The target was a T9SS type A sorting domain-containing protein from an uncultured Chryseobacterium species.

Target sequence: MRRTILATNDVKADADNWVIYPNPSSAGEKLYIKTKNSRNLTVTVSDMSGRVIEKPSLSEEGNGTLRINHHLEKGVYMLQVSDGKESKSSKLIIK

Starting nanobody, numbered sequentially: QVQLQESGGGLVQAGGSLRLSCAASGNISSIFYMGWYRQAPGKEREFVAAIFWDGDREYADSVKGRFTISRDNAKNTVYLQMNSLKPEDTAVYYCASGNQEYWGQGTQVTVSS

The two are predicted to dock like this:
């Protein structure tokens, strides 16, 4: 497709199907995902170089809320959430 | 892009009340979460309250029963009603959205004894 008018960000609607909170979070503070669809979610935590640090388990808390059972130290991480079809990353700050 | 603007901060005596507002503009169709955080002098920014797309609400333990978060979808505005204020509630209050990618500039709340 050459020299056509391209629509930018045409698929930006509904980009967020989950939110991670609190963020920033204190070490030892409980960390959660609030999601519209909780089936088959997995979480991978990486450092800023892309090295996988942890794949924490998730515990259901009800009403679309999952606790991320992590053991992270203070730092800045990338947290990738996947439902098997889509995968998205967010910066996570542990203080 | 989402822009957030807080308002409603000020000076109030202990036991008093304030209502903060966070108005959202820009690509507001992407707003599924609104949260309040605060930062007191010499302390780290901490969570206060959040409201989610389904109307669910969460509060930090230190403010439960005193603060209420609410939303007016027609105005794309989230409110934080703060009652029974204490000197330890003194802080700059920030609203956040988009997995905490978007932040307002902050509004100062000062509670005098």
């Amino acid at each position: 497709m050459r020299r056509t008018i391209l629509a930018t960000n045409d698929v930006k609607a509904d980009a967020d199907n989950w939110v991670i909170y609190p963020n920033p979070s204190s070490a030892g503070e409980k960390l959660y995902i609030k999601t519209k669809n909780s089936r088959n979610l997995t979480v991978t935590v990486s450092d800023m170089s892309g090295r996988v640090i942890e794949k924490p388990s998730l515990s259901e808390e009800g009403n679309g809320t999952l606790r991320i059972n992590h053991h992270l130290e203070k730092g800045v991480y990338m947290l990738q959430v996947s439902d098997g079809k889509e995968s998205k990353s967010s910066k996570l700050i542990i203080k | 892009q989402v822009q957030l603007q807080e308002s409603g901060g000020g000076l109030v005596q202990a036991g008093g009340s304030l209502r903060l507002s966070c108005a959202a503009s820009g690509n507001i169709s992407s707003i599924f979460y609104m949260g309040w955080y605060r930062q007191a002098p010499g302390k780290e920014r901490e969570f206060v309250a959040a409201i989610f797309w389904d109307g669910d609400r969460e509060y930090a333990d230190s403010v439960k029963g005193r603060f209420t978060i609410s939303r007016d979808n027609a105005k794309n505005t989230v409110y934080l009603q703060m009652n029974s204020l204490k000197p330890e509630d003194t802080a700059v209050y920030y609203c956040a959205s988009g997995n905490q990618e978007y932040w307002g500039q902050g509004t100062q709340v000062t509670v005098s004894s």

All structures and binding outcomes described here were predicted by computation, and none was measured.

Mutant 1 carried threonine in place of Ile28, aspartate in place of Phe32 and aspartate in place of Gly55, and gave a predicted gain over the starting nanobody. In CDR1, Phe32 had rested against target Asp14, Asp16 and Lys36. Asp32 instead formed a salt bridge with Lys36, plausibly suiting this charged loop surface better than a nonpolar ring. Positions 28 and 55 made no lasting contact before or after. This mutant became the baseline.

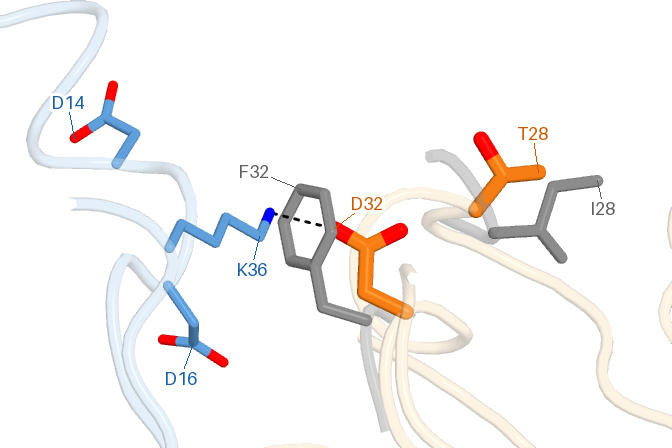
Aspartate in place of Phe32 and threonine in place of Ile28, with target Asp14, Asp16 and Lys36 (old side chains gray, new orange, target blue). Dashes in these pictures mark polar contacts in a single prediction; the text counts only contacts that most of the models share.

Mutant 2, with isoleucine in place of Thr28 and leucine in place of Asp32, left predicted binding essentially unchanged. Leu32 exchanged the salt bridge for packing against target Asp16 and Lys36, while position 28 stayed unengaged. The binder shifted, and its Trp53 left target Val19. The bridge therefore seemed dispensable, and the baseline was kept.

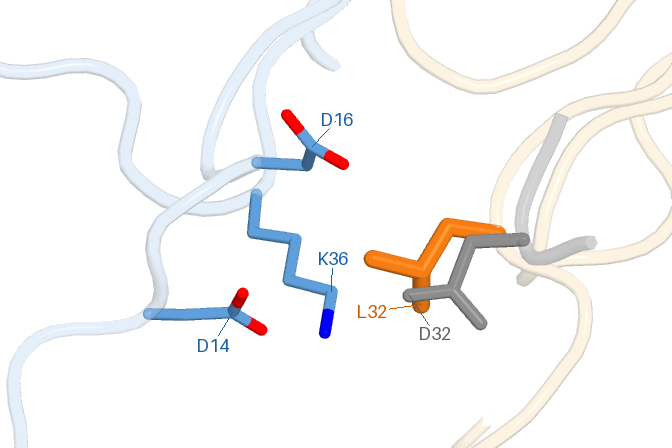
Leucine in place of Asp32, with target Asp14, Asp16 and Lys36.

Tyrosine in place of Phe52 and serine in place of Asp56 gave mutant 3 a large predicted loss. In CDR2, Phe52 had lain against target Tyr21 and Lys34, and Asp56 had paired with Lys34 and hydrogen-bonded to target Asn63. The mutant could not be placed reliably, so the added hydroxyl and the missing charge both remained possible causes.

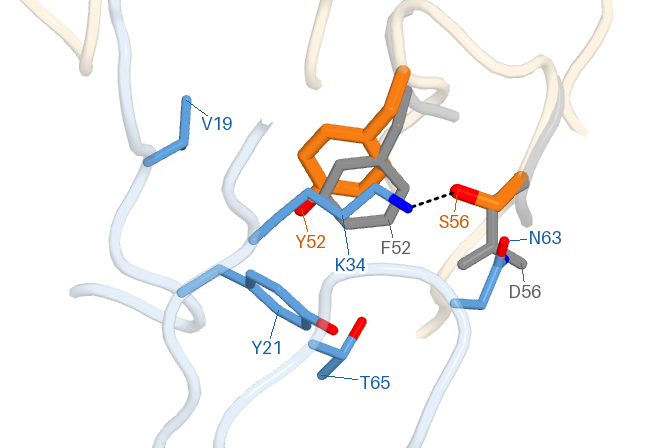
Tyrosine in place of Phe52 and serine in place of Asp56, with target Val19, Tyr21, Lys34, Asn63 and Thr65.

Mutant 4 had leucine in place of Phe52 and lysine in place of Asn99, and its predicted loss was large. In CDR3, Asn99 had touched target Val19 and hydrogen-bonded to the backbone of target Trp18 and Ile20. No dependable binding geometry emerged. Lysine may have mimicked that short amide poorly, or leucine may have covered target Tyr21 less well than a ring.

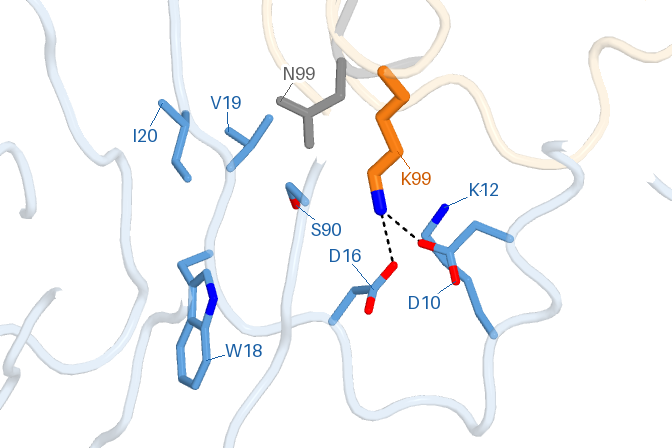
Lysine in place of Asn99, with nearby target residues including Trp18, Val19 and Ile20.

Mutant 5 combined tryptophan in place of Tyr33, aspartate in place of Phe52 and leucine in place of Glu58, for a large predicted loss. Tyr33 had contacted target Val19, and the other two had met target Tyr21. The complex was too uncertain to interpret, although added bulk and charge could each have disturbed this hydrophobic strand surface.

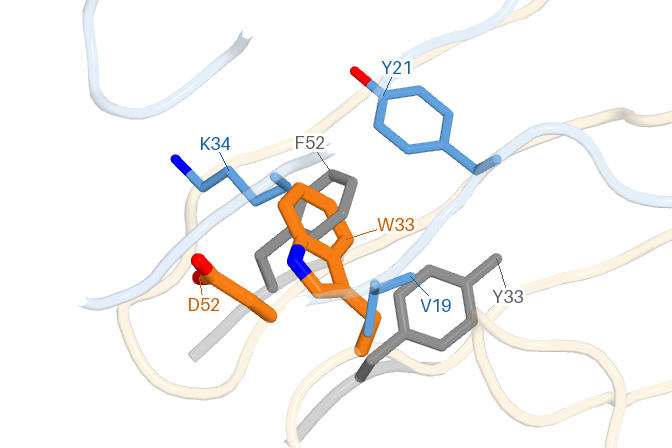
Tryptophan in place of Tyr33 and aspartate in place of Phe52, overlaid on the baseline pose, with target Val19, Tyr21 and Lys34.

In mutant 6, glutamate in place of Tyr33, tyrosine in place of Phe52 and alanine in place of Gly98 produced a large predicted loss. Gly98 had only grazed target Asp16. No credible placement was found, perhaps because glutamate brought charge beside target Val19, though Tyr52 was shared with mutant 3 and might also have contributed.

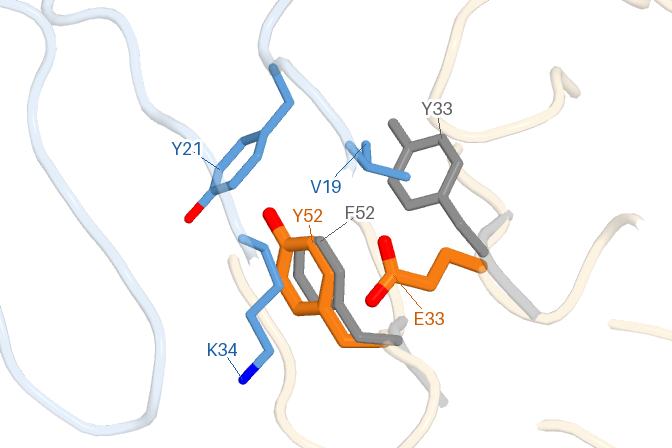
Tyrosine in place of Phe52 and glutamate in place of Tyr33, overlaid on the baseline pose, with target Val19, Tyr21 and Lys34.

Mutant 7 had alanine in place of Tyr33, tyrosine in place of Glu58 and aspartate in place of Glu101, and showed a predicted gain. Whereas Glu58 in CDR2 had reached only target Tyr21, Tyr58 spread across target Tyr21, Pro22 and Tyr32, a ring-rich patch likely to suit an aromatic partner. Ala33 only brushed target Val19, and position 101 remained unengaged.

The binder shifted, and its Asp54, Asn99 and Gln100 gained hydrogen bonds to target Asn63, Asp16 and the Asn23 backbone, respectively. Binder Tyr37 and Asn99 gave up bonds to the backbone of target Asn23 and Ile20, and binder Glu44 left target Lys95. All three replacements entered the baseline.

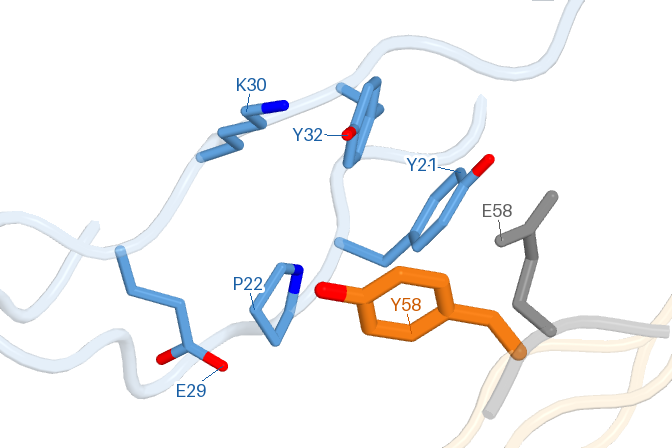
Tyrosine in place of Glu58, with target Tyr21, Pro22, Glu29, Lys30 and Tyr32.

With isoleucine in place of Thr28, proline in place of Asp32 and glutamate in place of Tyr58, mutant 8 incurred a large predicted loss. Position 28 stayed free, and Pro32 lost the bridge to target Lys36, only skimming target Ala15. Glu58 retained target Tyr21 alone, and binder Asp54 released target Asn63. Because mutant 2 had tolerated Ile28 and a missing bridge, the reduced packing at 58 or proline's rigidity seemed the likelier cause.

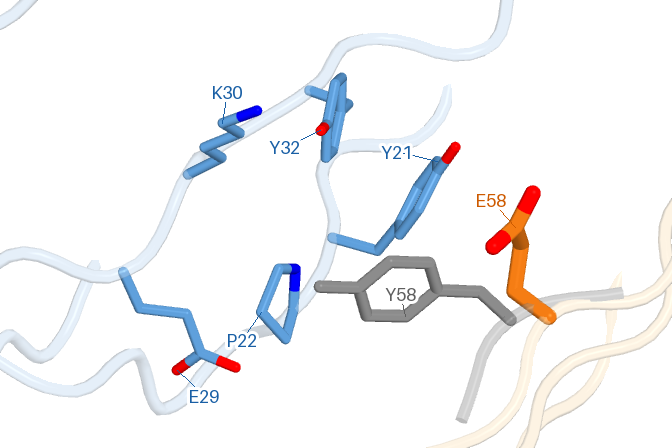
Glutamate in place of Tyr58, with target Tyr21, Pro22, Glu29, Lys30 and Tyr32.

Mutant 9 introduced glycine in place of Phe52, methionine in place of Asp54 and arginine in place of Asp56, with a large predicted loss. It removed both carboxylates that had paired with target Lys34, along with the ring covering target Val19 and Tyr21. Its position was unresolved, but arginine might also have repelled that lysine.

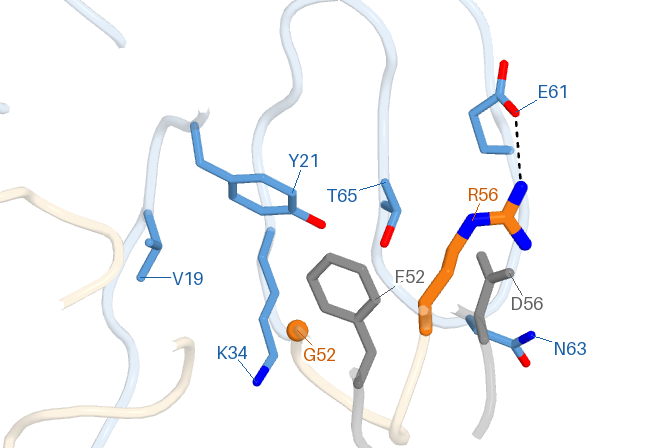
Arginine in place of Asp56 and glycine in place of Phe52, with target residues including Val19, Tyr21, Lys34 and Asn63.

Lysine in place of Asp32, glutamate in place of Asp101 and glycine in place of Tyr102 led to a large predicted loss in mutant 10. Of the original residues, only Asp32 had held a steady contact, with target Lys36. No reliable complex was obtained. Like charges may have repelled there, or glycine may have loosened CDR3.

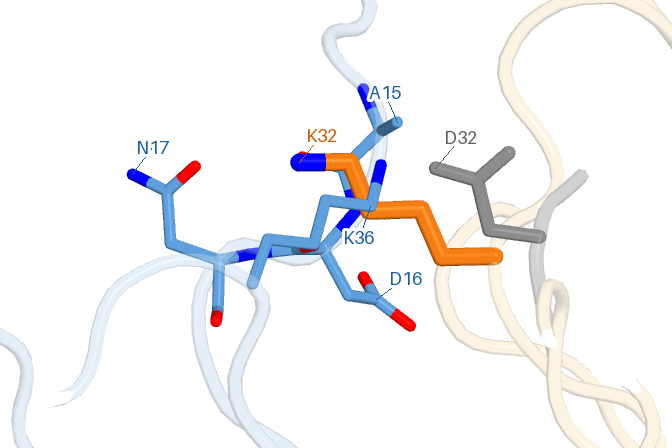
Lysine in place of Asp32, overlaid on the baseline pose, with target Ala15, Asp16, Asn17 and Lys36.

Mutant 11, bearing asparagine in place of Ser30, valine in place of Asp54 and leucine in place of Tyr58, registered a large predicted loss. Ser30 had lightly touched target Ala13 and Ala15. The binding mode was uncertain, but valine could not reproduce the polar bonds to target Lys34 and Asn63, and leucine offered the target Tyr21 patch no ring.

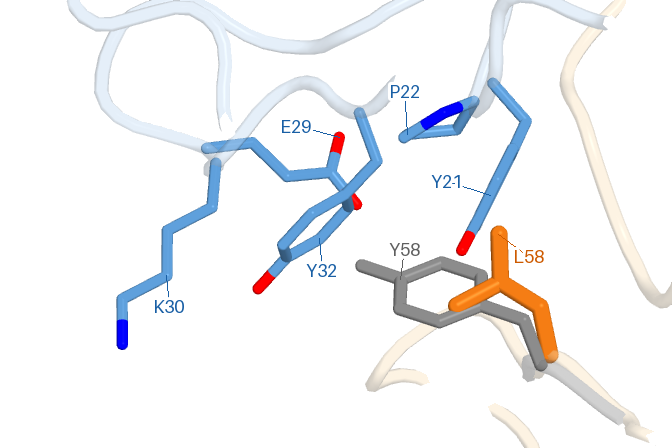
Leucine in place of Tyr58, overlaid on the baseline pose, with target Tyr21, Pro22, Glu29, Lys30 and Tyr32.

Mutant 12 had histidine in place of Gly98, glutamine in place of Asn99 and asparagine in place of Gln100. A large loss was predicted. His98 and Gln99 both met target Val19, but the hydrogen bonds from Asn99 to target Asp16 vanished, suggesting that amide reach mattered. Asn100 preserved the bond to the target Asn23 backbone. Binder Tyr37 gained target Asn23 and Pro24, while binder Asp54 and Tyr58 lost target Asn63 and Pro22, respectively.

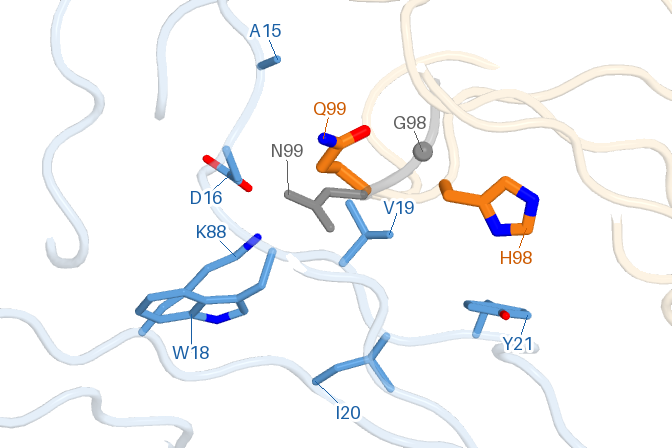
Glutamine in place of Asn99 and histidine in place of Gly98, with target residues including Asp16, Trp18, Val19 and Ile20.

Valine in place of Ile31 and leucine in place of Gly98 gave mutant 13 a predicted gain. Gly98 had scarcely reached target Asp16 and Val19, whereas Leu98 sat against Val19. Binder Ala33 also closed onto that valine, and binder Glu44 regained target Lys95. Position 31 had no stable contact in either form, so better nonpolar burial of Val19 was the likelier, though unisolated, explanation. Both replacements joined the baseline.

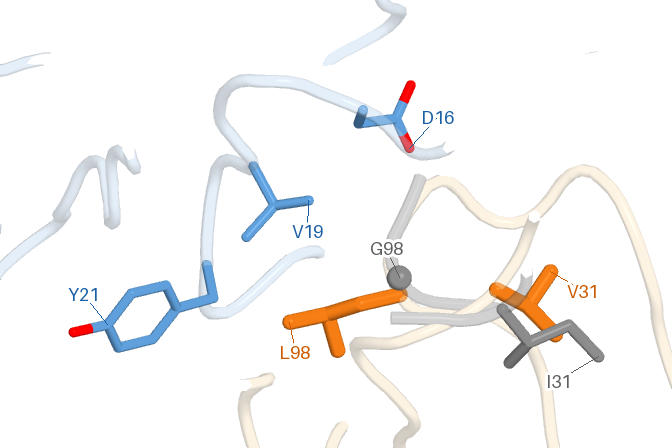
Leucine in place of Gly98 and valine in place of Ile31, with target Asp16, Val19 and Tyr21.

Mutant 14 carried lysine in place of Asn27, glutamate in place of Ser30 and aspartate in place of Phe52, and suffered a large predicted loss. Lys27 dropped a hydrogen bond to the target Ala13 backbone, while Glu30 kept touching that alanine. Asp52 formed a salt bridge with target Lys34 but abandoned target Val19 and Tyr21. Binder Trp53 gained target Trp18, but binder Glu44, Asp54 and Tyr58 each lost a contact. An extra ion pair apparently did not offset the lost packing and hydrogen bonding.

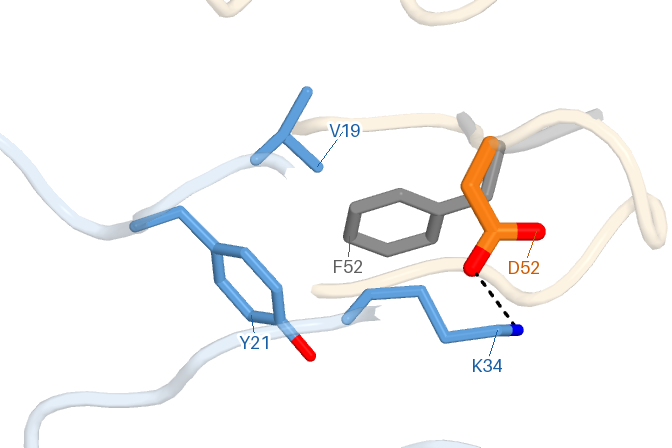
Aspartate in place of Phe52, with target Val19, Tyr21 and Lys34.

For mutant 15, tyrosine in place of Trp53 and lysine in place of Tyr58 meant a large predicted loss. In CDR2, Trp53 had spanned target Val19, Lys34, Thr35 and Lys36, of which the smaller tyrosine kept only Lys36. Lys58 kept only target Tyr21. The binder shifted, shedding contacts at its Ser30, Ala33 and Asn99, which suggested that one or both original rings helped to seat it.

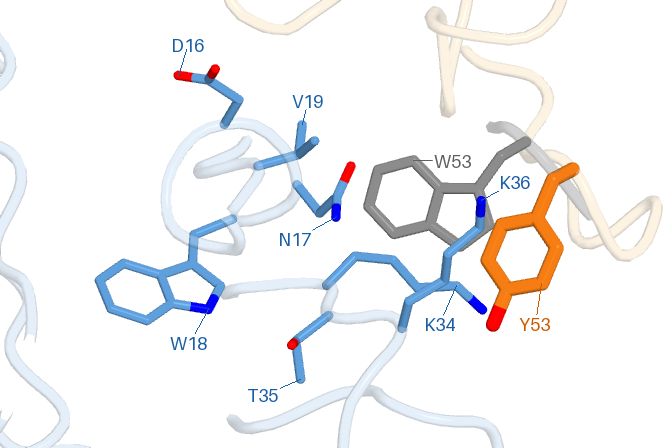
Tyrosine in place of Trp53, with target residues including Val19, Lys34, Thr35 and Lys36.

Mutant 16 contained glutamine in place of Ser30, aspartate in place of Trp53 and alanine in place of Gln100, and the predicted loss was large. Ser30 had touched target Ala13, and Gln100 had bonded to the target Asn23 backbone. No trustworthy arrangement emerged. Despite the nearby target lysines, aspartate was probably a poor substitute for the broad indole surface.

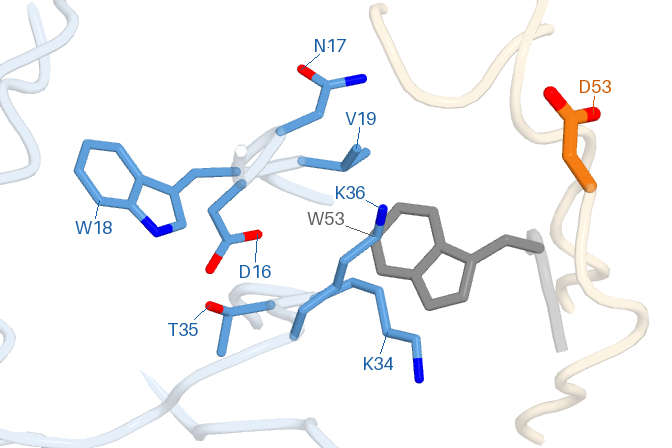
Aspartate in place of Trp53, with target residues including Val19, Lys34, Thr35 and Lys36.

Alanine in place of Trp53 and tyrosine in place of Asp54 gave mutant 17 a large predicted loss. The binder docked differently, with both positions leaving target Lys34. Ala53 made a backbone hydrogen bond with target Ser89, while Tyr54 bonded to the backbone of target Asp14 and Ala15 and lay against Ala15 and Lys88. These contacts apparently compensated poorly for the original CDR2 anchor.

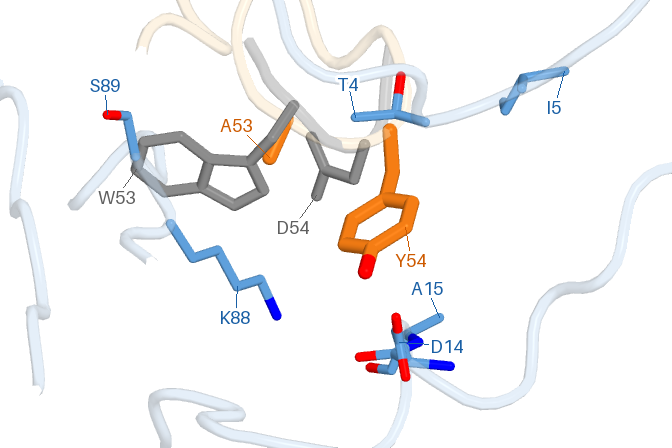
Alanine in place of Trp53 and tyrosine in place of Asp54, with the baseline overlaid on the new pose and target residues including Asp14, Ala15, Lys88 and Ser89.

Mutant 18, with lysine in place of Tyr58 and serine in place of Leu98, showed a large predicted loss. Lys58 lost target Pro22 and Tyr32, and Ser98 hardly reached target Val19, so two hydrophobic contacts probably weakened together. As the binder shifted, its Tyr37 gained target Asn23 and Pro24, but its Asp54, Asn99 and Gln100 each lost an interaction.

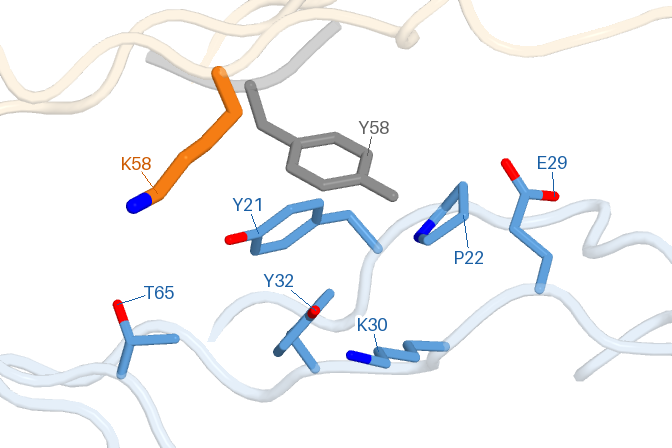
Lysine in place of Tyr58, with target residues including Tyr21, Pro22 and Tyr32.

Mutant 19 had aspartate in place of Ser29, leucine in place of Asp32 and glutamate in place of Tyr58, and a large loss was predicted. Position 29 moved from grazing target Ala15 to meeting target Arg3, and Leu32 traded target Lys36 for Asp16 and Val19. In the shifted complex, CDR1 gained target Ile5 and Leu6, while binder Ser30, Trp53 and Asp54 lost contacts. Leu32 had been tolerated earlier, so the retreat of Glu58 to target Tyr21 alone was a more plausible cause.

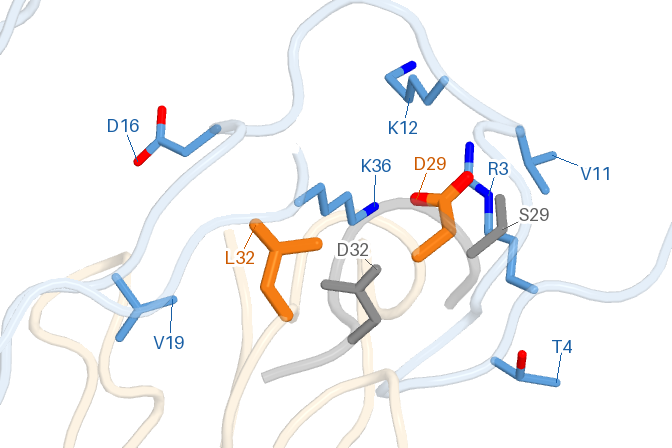
Leucine in place of Asp32 and aspartate in place of Ser29, with target residues including Arg3, Asp16, Val19 and Lys36.

The best design overall was mutant 13, with a confidently modelled interface and a large predicted gain over the start. It had accumulated Thr28, Val31, Asp32, Ala33, Asp55, Tyr58, Leu98 and Asp101.

Final sequence: QVQLQESGGGLVQAGGSLRLSCAASGNTSSVDAMGWYRQAPGKEREFVAAIFWDDDRYYADSVKGRFTISRDNAKNTVYLQMNSLKPEDTAVYYCASLNQDYWGQGTQVTVSS

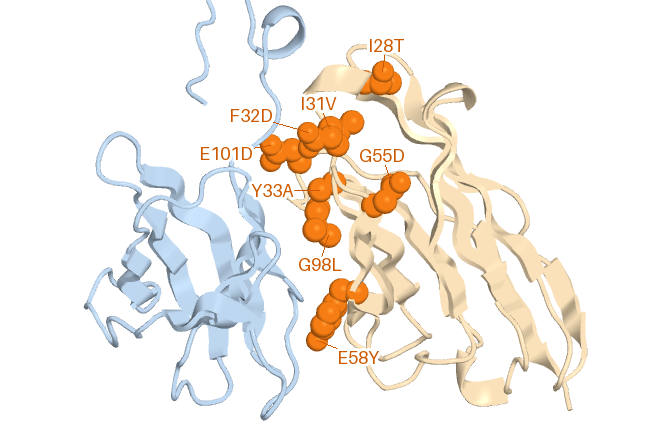
The final complex, with the target pale blue, the binder pale orange and side chains differing from the start as orange spheres.

The predictions favored a binder that covered the target's hydrophobic strand surface and met its neighboring lysines with acidic groups. Binder Phe52, Trp53, Ala33 and Leu98 surrounded target Val19, and binder Tyr58 covered target Tyr21, Pro22 and Tyr32, with framework Phe47 also on Pro22. Binder Asp54 and Asp56 engaged target Lys34 and Asn63. At binder position 32, aspartate paired with target Lys36, although leucine was tolerated. Short or amide side chains suited the edges, where binder Asn27, Asn99 and Gln100 hydrogen-bonded to target Ala13, Asp16 and Asn23, respectively.

The predictions disfavored mutants that replaced the aromatic residues at binder positions 52, 53 and 58, removed the aspartates at 54 or 56, lengthened Asn99, or put polar residues at 98 or positive charge near the target's lysines. Because every mutant combined several replacements, these preferences remained inferences about individual positions.